# Reading a Loop-Rich Surface: A Minibinder on a TFIIS N-Terminal Domain Protein

The surface covered by this binder is a patch where loops meet helices. Prolines and small hydrophobic side chains lie beside charged and amide-bearing ones, so a partner must offer both greasy and polar groups. The target is a TFIIS N-terminal domain-containing protein from Pentapetalae, and the sequence shown may be one domain of it. The structures are computed models, and each effect was inferred by comparing a structure prediction model's interface scores; nothing was measured.

Target sequence: MGYEDNPCVSGDEPRSPGDAPQAEKGEEDSEMKDLFKIGKKRKRNERSPAEITLLVENVMAVLEVTAEEDTDLNRQEKPAINKLKKLPLLTEVLSKKQLQLEFLDHGVLKLLKNWLEPLPDGSLPNINIRTEILRILNEFPIDLEQYDRREQLKKSGLGKVIMFLSKSHEENRLNRKLAKELVDKWG

Starting binder, a 69-residue minibinder: MPKGEGLSEPEFLYFFSRELNGVDVDSVEAIVAFLAQYDDEQREIVRQWIAEELAQYEAIFREALRRLQ

Predicted starting complex, target first:
Amino acid sequence: MGYEDNPCVSGDEPRSPGDAPQAEKGEEDSEMKDLFKIGKKRKRNERSPAEITLLVENVMAVLEVTAEEDTDLNRQEKPAINKLKKLPLLTEVLSKKQLQLEFLDHGVLKLLKNWLEPLPDGSLPNINIRTEILRILNEFPIDLEQYDRREQLKKSGLGKVIMFLSKSHEENRLNRKLAKELVDKWG
Amino acid sequence: MPKGEGLSEPEFLYFFSRELNGVDVDSVEAIVAFLAQYDDEQREIVRQWIAEELAQYEAIFREALRRLQ
């Protein structure tokens, strides 16, 4: 059990030495559920900036590992469905307007590129993954008037993946349209 | 005509998972149409694979909750 980065909830203060930072995948999912429960019970203005940062850091870590796991499985010619299993988490957290700027500050554009790009065998991620991410991106508050945001988008590699999907014969009509709207918007 | 005929079970599951990427997995109707392309033995392989994937997730959560008791 990890110790140091304890959530300050219900008296689970860092007095116990059982808080080891070796959370397993299942433990990460449990922490995520608890964080969502806390957020749902509290009014929006009860969350501190530190609580938002911790939530976003934990979620980013889970989603980053998820994409890495699927990439590794696909390289081994094994089924890769972890992104599909975690897609509800991704759509839920990125739909929260109060979290979106924090996610941008924590590199979510690179994460979304990793989730959306073709797998090592050249196959596309599941159609539900592509559709939801394209929809999220079309509504995401990326202020391209800011130099830092433009550089972040460029360095993420997301534009190349979106351009590829906009022209891919393996992509369906809806997703090609969503991708083309992004190309026009970002271009 | 059964897709993926002649493949070993691991090869079939990899092939199946790639084909699944074009399927709307939130639609039972789409999944039915997709599975109709496979025979009964292939569907049983898929059923067991899916059951194992879901059971793995459940087992991890169940054990974590047990440790919190």

On the target, Glu77 to Ile81, Asp121 and Ser123 to Asn126 lie in loops, while Leu84, Lys85, Ile127 and Asn128 belong to helices. The binder's first helix brings Tyr14, Ser17, Arg18 and Asn21 to this surface. The loop after it brings Val23 to Asp26, the third helix Trp49 and Glu53, and the fourth helix Tyr57. The starting design served as the first reference; a candidate replaced it only if predicted to do better.

## Tyr14Arg/Ser17Trp/Val25Leu

In the reference, the binder's Tyr14 packed on the target's Glu77 and Lys78 and hydrogen-bonded to Asp121. Ser17 lay against Pro79, and Val25 packed on Leu84 while its backbone hydrogen-bonded to Asn128. With the starting design as the baseline, the triple change was predicted to lower affinity for the target by a wide margin, so the reference stayed. The model settled on no dependable placement, leaving no new contacts to read. The added bulk and charge may have fitted poorly, but the three effects cannot be separated.

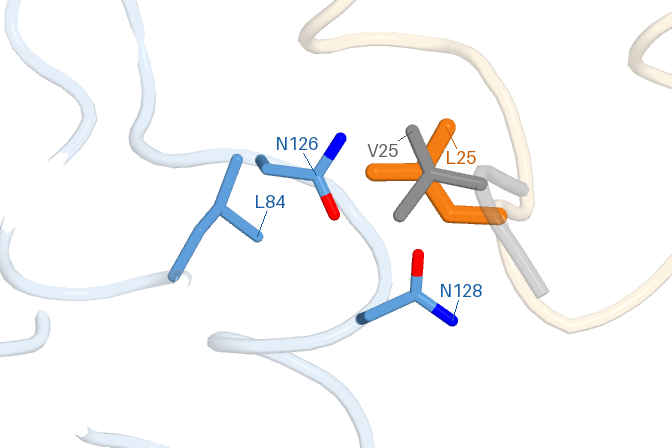
Close-up of Val25Leu, with the old side chain gray, the new one orange, and the target's Leu84, Asn126 and Asn128 blue. In every panel, a dashed line is a polar contact in that particular model; the description keeps to bonds found in a majority of the models.

## Asn21Ile

The side chain of binder Asn21, on the first helix, hydrogen-bonded to the backbone of the target's Leu124 and packed on Pro125 and Asn126; its backbone also paired with that of Ile127. Asn21Ile in the binder, when compared with the reference, produced much looser predicted binding and was not kept. No reliable pose emerged. Isoleucine's side chain cannot hydrogen-bond, which probably left the polar loop backbone unsatisfied.

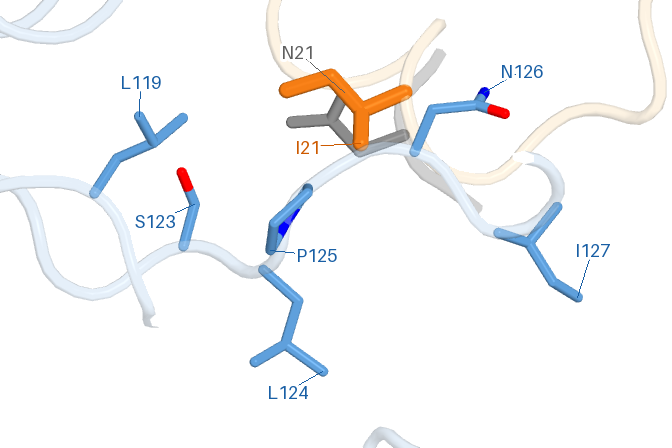
Close-up of Asn21Ile, laid onto the earlier design's pose, near the target's Leu124, Pro125, Asn126 and Ile127.

## Arg18Asp

Arg18, also on the first helix, packed on the target's Asp121 and formed a salt bridge with it. Once Arg18Asp was made, the binder was expected to grip the target far more loosely than the reference did, and the reference was unchanged. The interface could not be modelled with confidence. The likely reason is charge: an attraction to Asp121 was replaced by a repulsion.

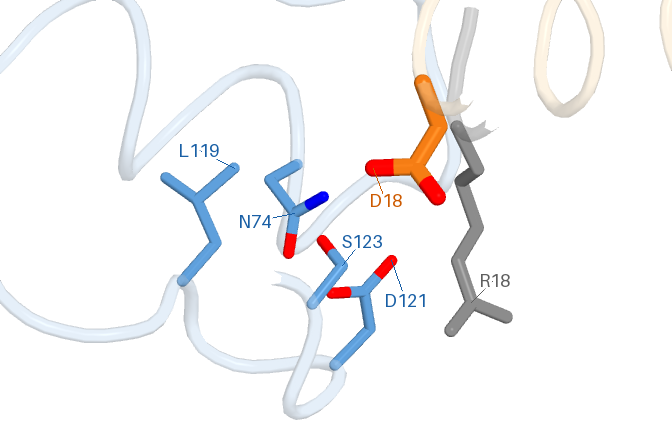
Close-up of Arg18Asp, laid onto the earlier design's pose, near the target's Asn74, Asp121 and Ser123.

## Ser17Asp

Ser17 sat one position earlier, its small side chain against the target's Pro79. The computed affinity of the Ser17Asp variant, set against the reference, came out far behind, and serine was retained. Again the model offered no trustworthy arrangement. A negative charge gains little from a nonpolar proline, which may be why aspartate suited this spot badly.

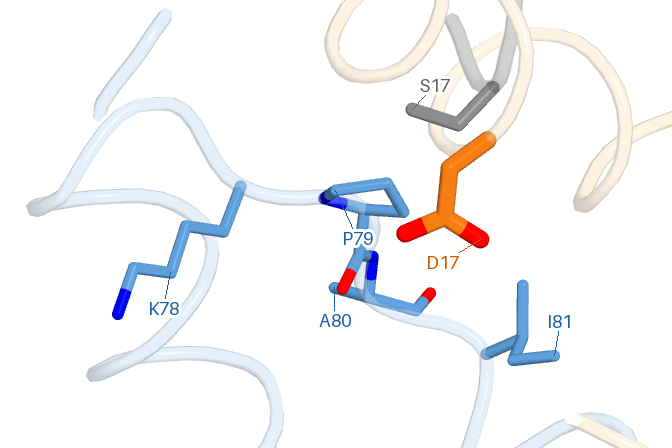
Close-up of Ser17Asp, laid onto the earlier design's pose, near the target's Lys78, Pro79, Ala80 and Ile81.

## Glu53Arg

On the third helix, Glu53 packed on the target's Ile81 and made a salt bridge with Lys85. Measured against the reference, Glu53Arg was predicted to lower affinity for the target substantially, and it was set aside. The contacts of the new arginine could not be resolved. It would have placed a positive charge near the positively charged Lys85, a plausible source of repulsion.

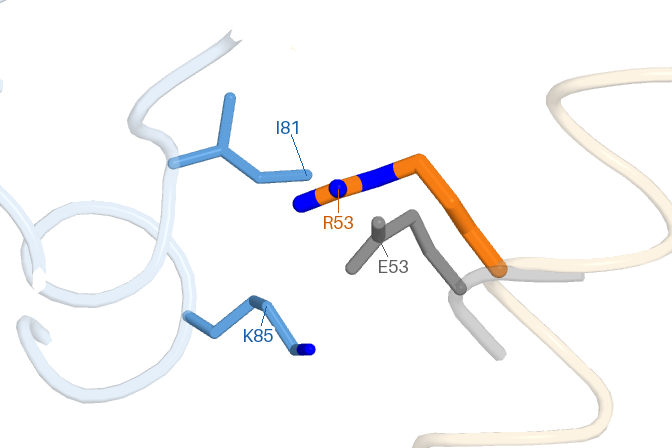
Close-up of Glu53Arg, laid onto the earlier design's pose, near the target's Ile81 and Lys85.

## Glu53Ala

The same glutamate, with its contacts to the target's Ile81 and Lys85, was next cut back to a methyl group. Glu53Ala in the binder, when compared with the reference, produced far looser predicted binding, and Glu53 remained. The modelled pose was too uncertain to interpret. Alanine brings no repulsive charge, so loss of the glutamate's own charge and size is the likelier cause here.

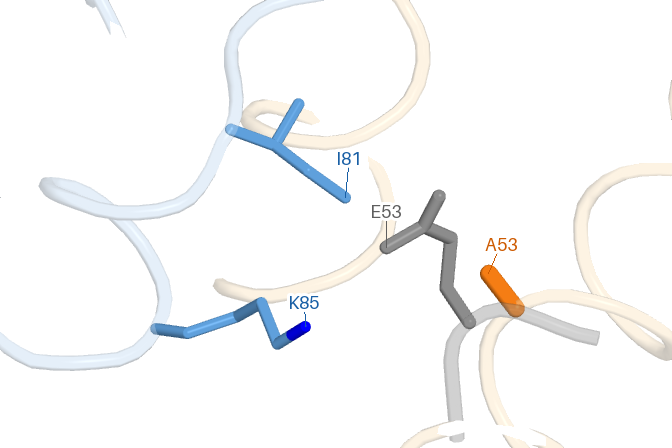
Close-up of Glu53Ala, laid onto the earlier design's pose, near the target's Ile81 and Lys85.

## Asn21Tyr/Asp24Leu/Val25His

This candidate altered the end of the first helix and the following loop. Asn21 held the target's Leu124 to Ile127 stretch, Asp24 hydrogen-bonded to Asn128, and Val25 packed on Leu84 with a backbone hydrogen bond to Asn128. Once all three changes were made, the binder was expected to grip the target much more loosely than the reference did, which therefore stood. No confident set of contacts replaced the old ones. Losing the polar side chains of Asn21 and Asp24 may have contributed, though no single change can be blamed.

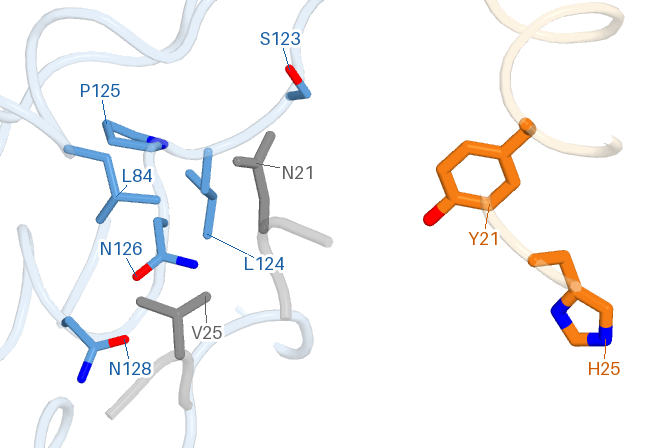
Close-up of Asn21Tyr and Val25His, laid onto the earlier design's pose, near the target's Leu84, Leu124, Pro125, Asn126 and Asn128.

## Arg18Gln

Here the salt bridge between the binder's Arg18 and the target's Asp121 was tested with a neutral polar side chain. The predicted affinity of the Arg18Gln variant, set against the reference, came out far behind, so arginine was kept. The model could not place the partners convincingly. Glutamine can still hydrogen-bond, but it lacks the positive charge that complements Asp121.

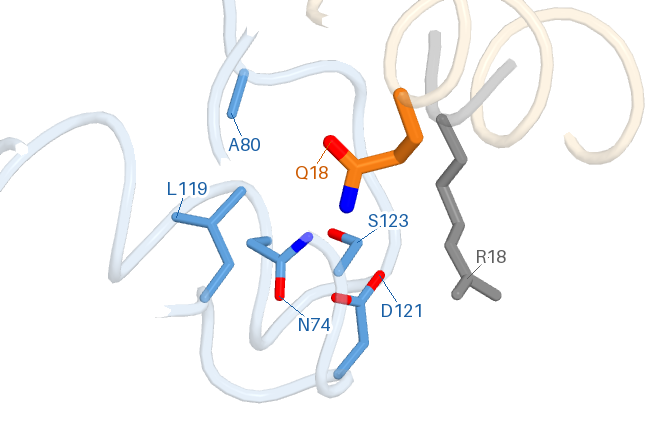
Close-up of Arg18Gln, laid onto the earlier design's pose, near the target's Asn74, Ala80, Asp121 and Ser123.

## Arg18Phe

Phenylalanine then took the place of Arg18, the partner of the target's Asp121. Relative to the reference, Arg18Phe was predicted to lower affinity for the target severely, and it was not carried forward. Its contacts remained undefined. An aromatic ring supplies size without positive charge, a poor exchange beside an acidic residue.

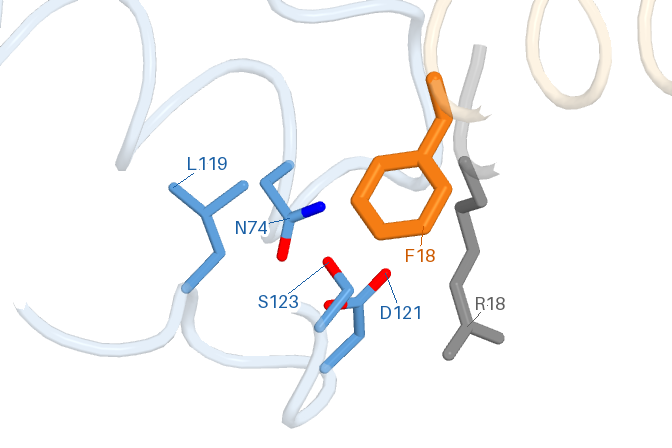
Close-up of Arg18Phe, laid onto the earlier design's pose, near the target's Asn74, Asp121 and Ser123.

## Val25Pro

Val25, in the loop, packed on the target's Leu84 and used its backbone to hydrogen-bond to Asn128. Val25Pro in the binder, when compared with the reference, produced much looser predicted binding, leaving valine in place. The model found no firm pose. Proline is rigid and lacks a backbone N–H, so it may have disturbed the loop or its backbone pairing.

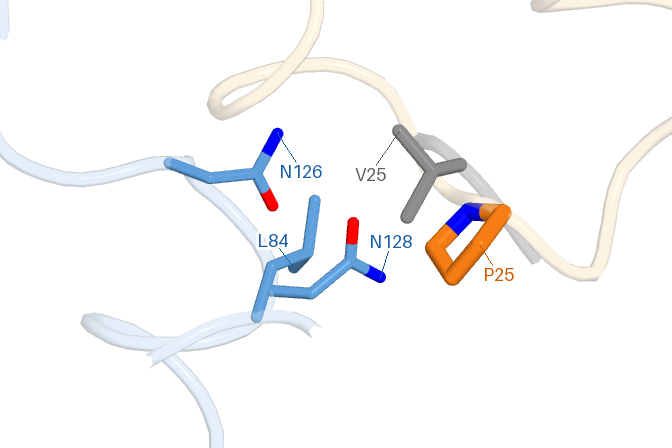
Close-up of Val25Pro, laid onto the earlier design's pose, near the target's Leu84, Asn126 and Asn128.

## Phe61Lys

Phe61 lies on the fourth helix and made no steady contact with the target. Once Phe61Lys was made, the binder was expected to grip the target far more tightly than the reference did, and this candidate became the new reference. Lys61 made no steady contact either, although the pose shifted. The contacts do not explain the gain.

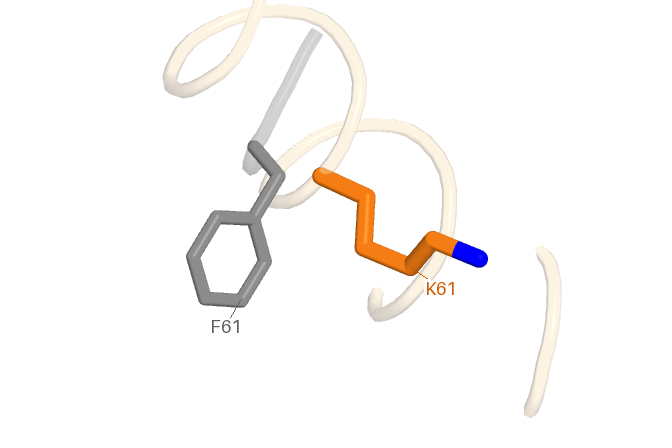
Close-up of Phe61Lys, with the old binder laid onto the new pose and no target residue close enough to be drawn.

## Glu5Ala/Asp26Asn/Ala59Pro

These changes were added to the Lys61 design. Glu5, near the start of the chain, and Ala59, on the fourth helix, had no steady target contact; Asp26, in the loop, hydrogen-bonded to the target's Asn128. The modelled affinity of the triple variant, set against the reference, came out clearly ahead, and all three changes were carried forward. The pose shifted, and the new Asn26 was left with only a marginal touch on Asn128. Direct contacts do not account for the improvement, and credit cannot be divided among the changes.

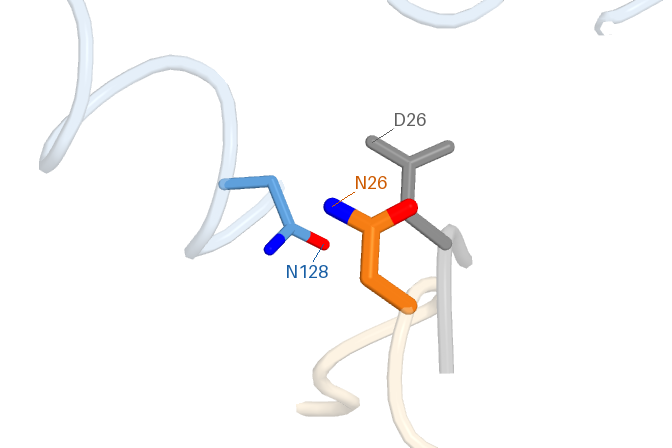
Close-up of Asp26Asn, with the old binder laid onto the new pose, near the target's Asn128.

## Ser17Gln

Position 17 was revisited in the updated reference, where Ser17 still packed on the target's Pro79. Ser17Gln was predicted to keep affinity for the target at about baseline, so serine stayed. In a shifted pose, Gln17 packed on Pro79 and Ala80, and its side chain hydrogen-bonded to the backbone of Ala80. Elsewhere, binder Leu13 met Pro79 and the backbone of Glu53 hydrogen-bonded to Lys85. A neutral polar chain appears tolerable here, but its extra contacts brought no clear predicted benefit.

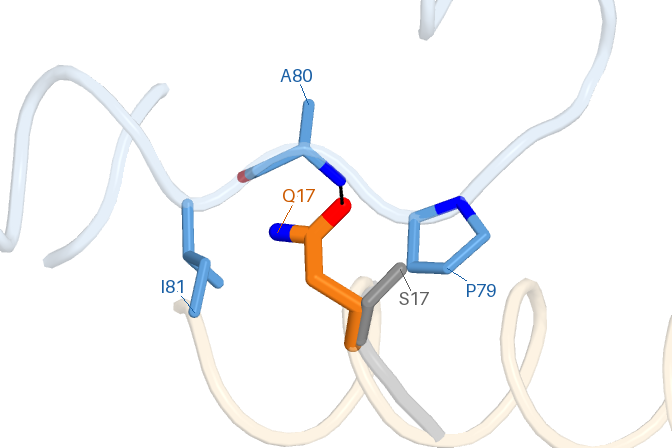
Close-up of Ser17Gln near the target's Pro79, Ala80 and Ile81.

## Tyr14Arg

Tested alone this time, the change replaced a tyrosine that packed on the target's Glu77 and Lys78 and hydrogen-bonded to Asp121. Tyr14Arg in the binder, when compared with the reference, produced far looser predicted binding, and Tyr14 was kept. The pose shifted; Arg14 packed on Glu77 and formed a salt bridge with Asp121, but the packing on Lys78 was gone. The new salt bridge probably did not make up for the lost aromatic surface, and a positive charge is a poor neighbour for Lys78.

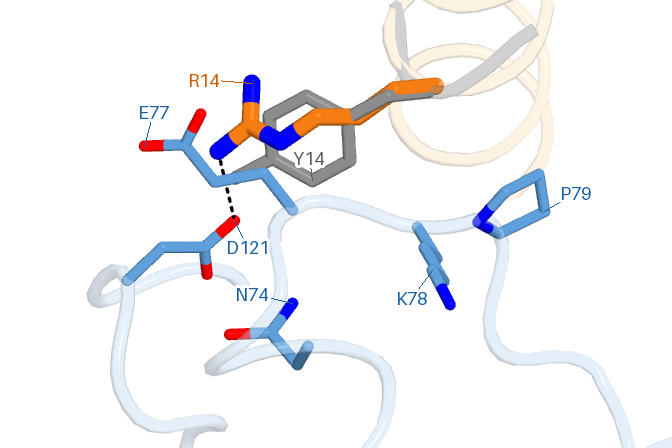
Close-up of Tyr14Arg near the target's Asn74, Glu77, Lys78, Pro79 and Asp121.

## Lys61Phe

This change put the original phenylalanine back at position 61, while Ala5, Asn26 and Pro59 remained. Lys61 had no steady target contact. Once Lys61Phe was made, the binder was expected to grip the target more tightly than the reference did, by a plain margin, and it became the reference. Phe61 did not touch the target either, but the pose shifted: the side chain of Asn21 gained a hydrogen bond to the backbone of Asn126, and Leu54 packed on Ile81 and Lys85, while Glu53 lost its salt bridge with Lys85. The added contacts may have helped, but how position 61 influenced them is unclear.

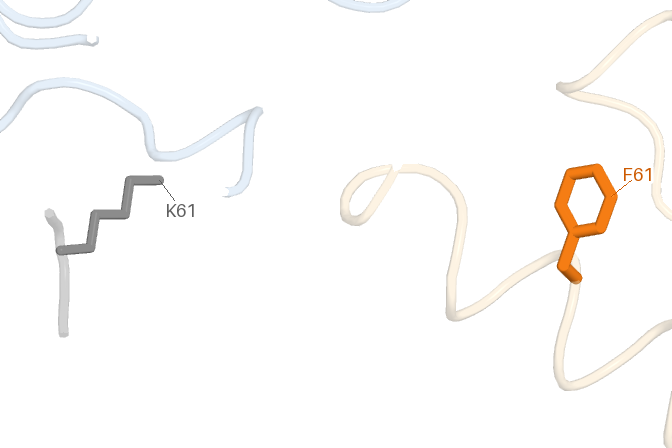
Close-up of Lys61Phe, with the old binder laid onto the new pose and no target residue close enough to be drawn.

## The Final Design

The last reference was the best design overall, predicted to bind far more tightly than the starting one. It differs from the start only by Glu5Ala/Asp26Asn/Ala59Pro.

Final binder: MPKGAGLSEPEFLYFFSRELNGVDVNSVEAIVAFLAQYDDEQREIVRQWIAEELAQYEPIFREALRRLQ

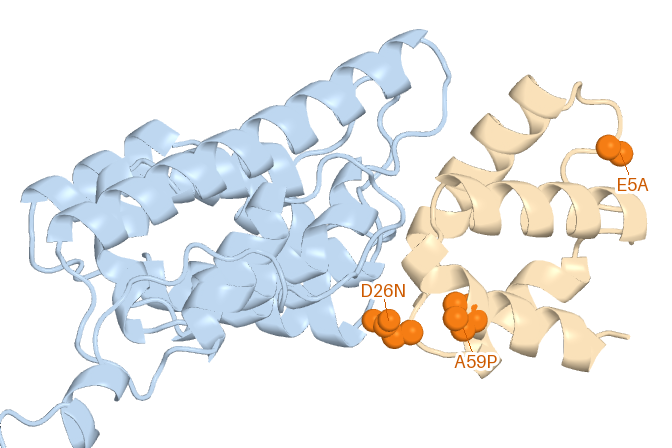
The whole final complex, with the target pale blue, the binder pale orange, and the side chains that differ from the start shown as orange spheres.

## What This Target Wants from a Binder

The predictions favor a first helix that matches the target's loops closely. Position 14 suits tyrosine, whose ring covers Glu77 and Lys78 while its polar group reaches Asp121; arginine alone was a poor substitute. Position 18 calls for arginine opposite Asp121, since acidic, neutral polar and aromatic replacements all fared far worse. At position 21, asparagine serves the backbone around Leu124 to Asn126, and isoleucine should be avoided. Position 17, against Pro79, accepts serine or glutamine but not aspartate.

In the loop, valine at 25 suits Leu84 and proline is best avoided; leucine and histidine were tried there only in combinations. Asp24 offers a hydrogen bond to Asn128, but its separate importance is unresolved.

Toward the other edge, Trp49 and Leu54 give Ile81 nonpolar cover. Glutamate at 53 was strongly preferred to arginine or alanine in the starting design, yet the final model lacks its salt bridge with Lys85, so that contact alone does not settle its role.

Finally, residues away from the interface deserve attention. Changes at 5, 26 and 59 helped as a set, for reasons the contacts do not reveal. At 61, lysine was favored in the starting design and phenylalanine after those changes, so such positions are best retested whenever their surroundings change.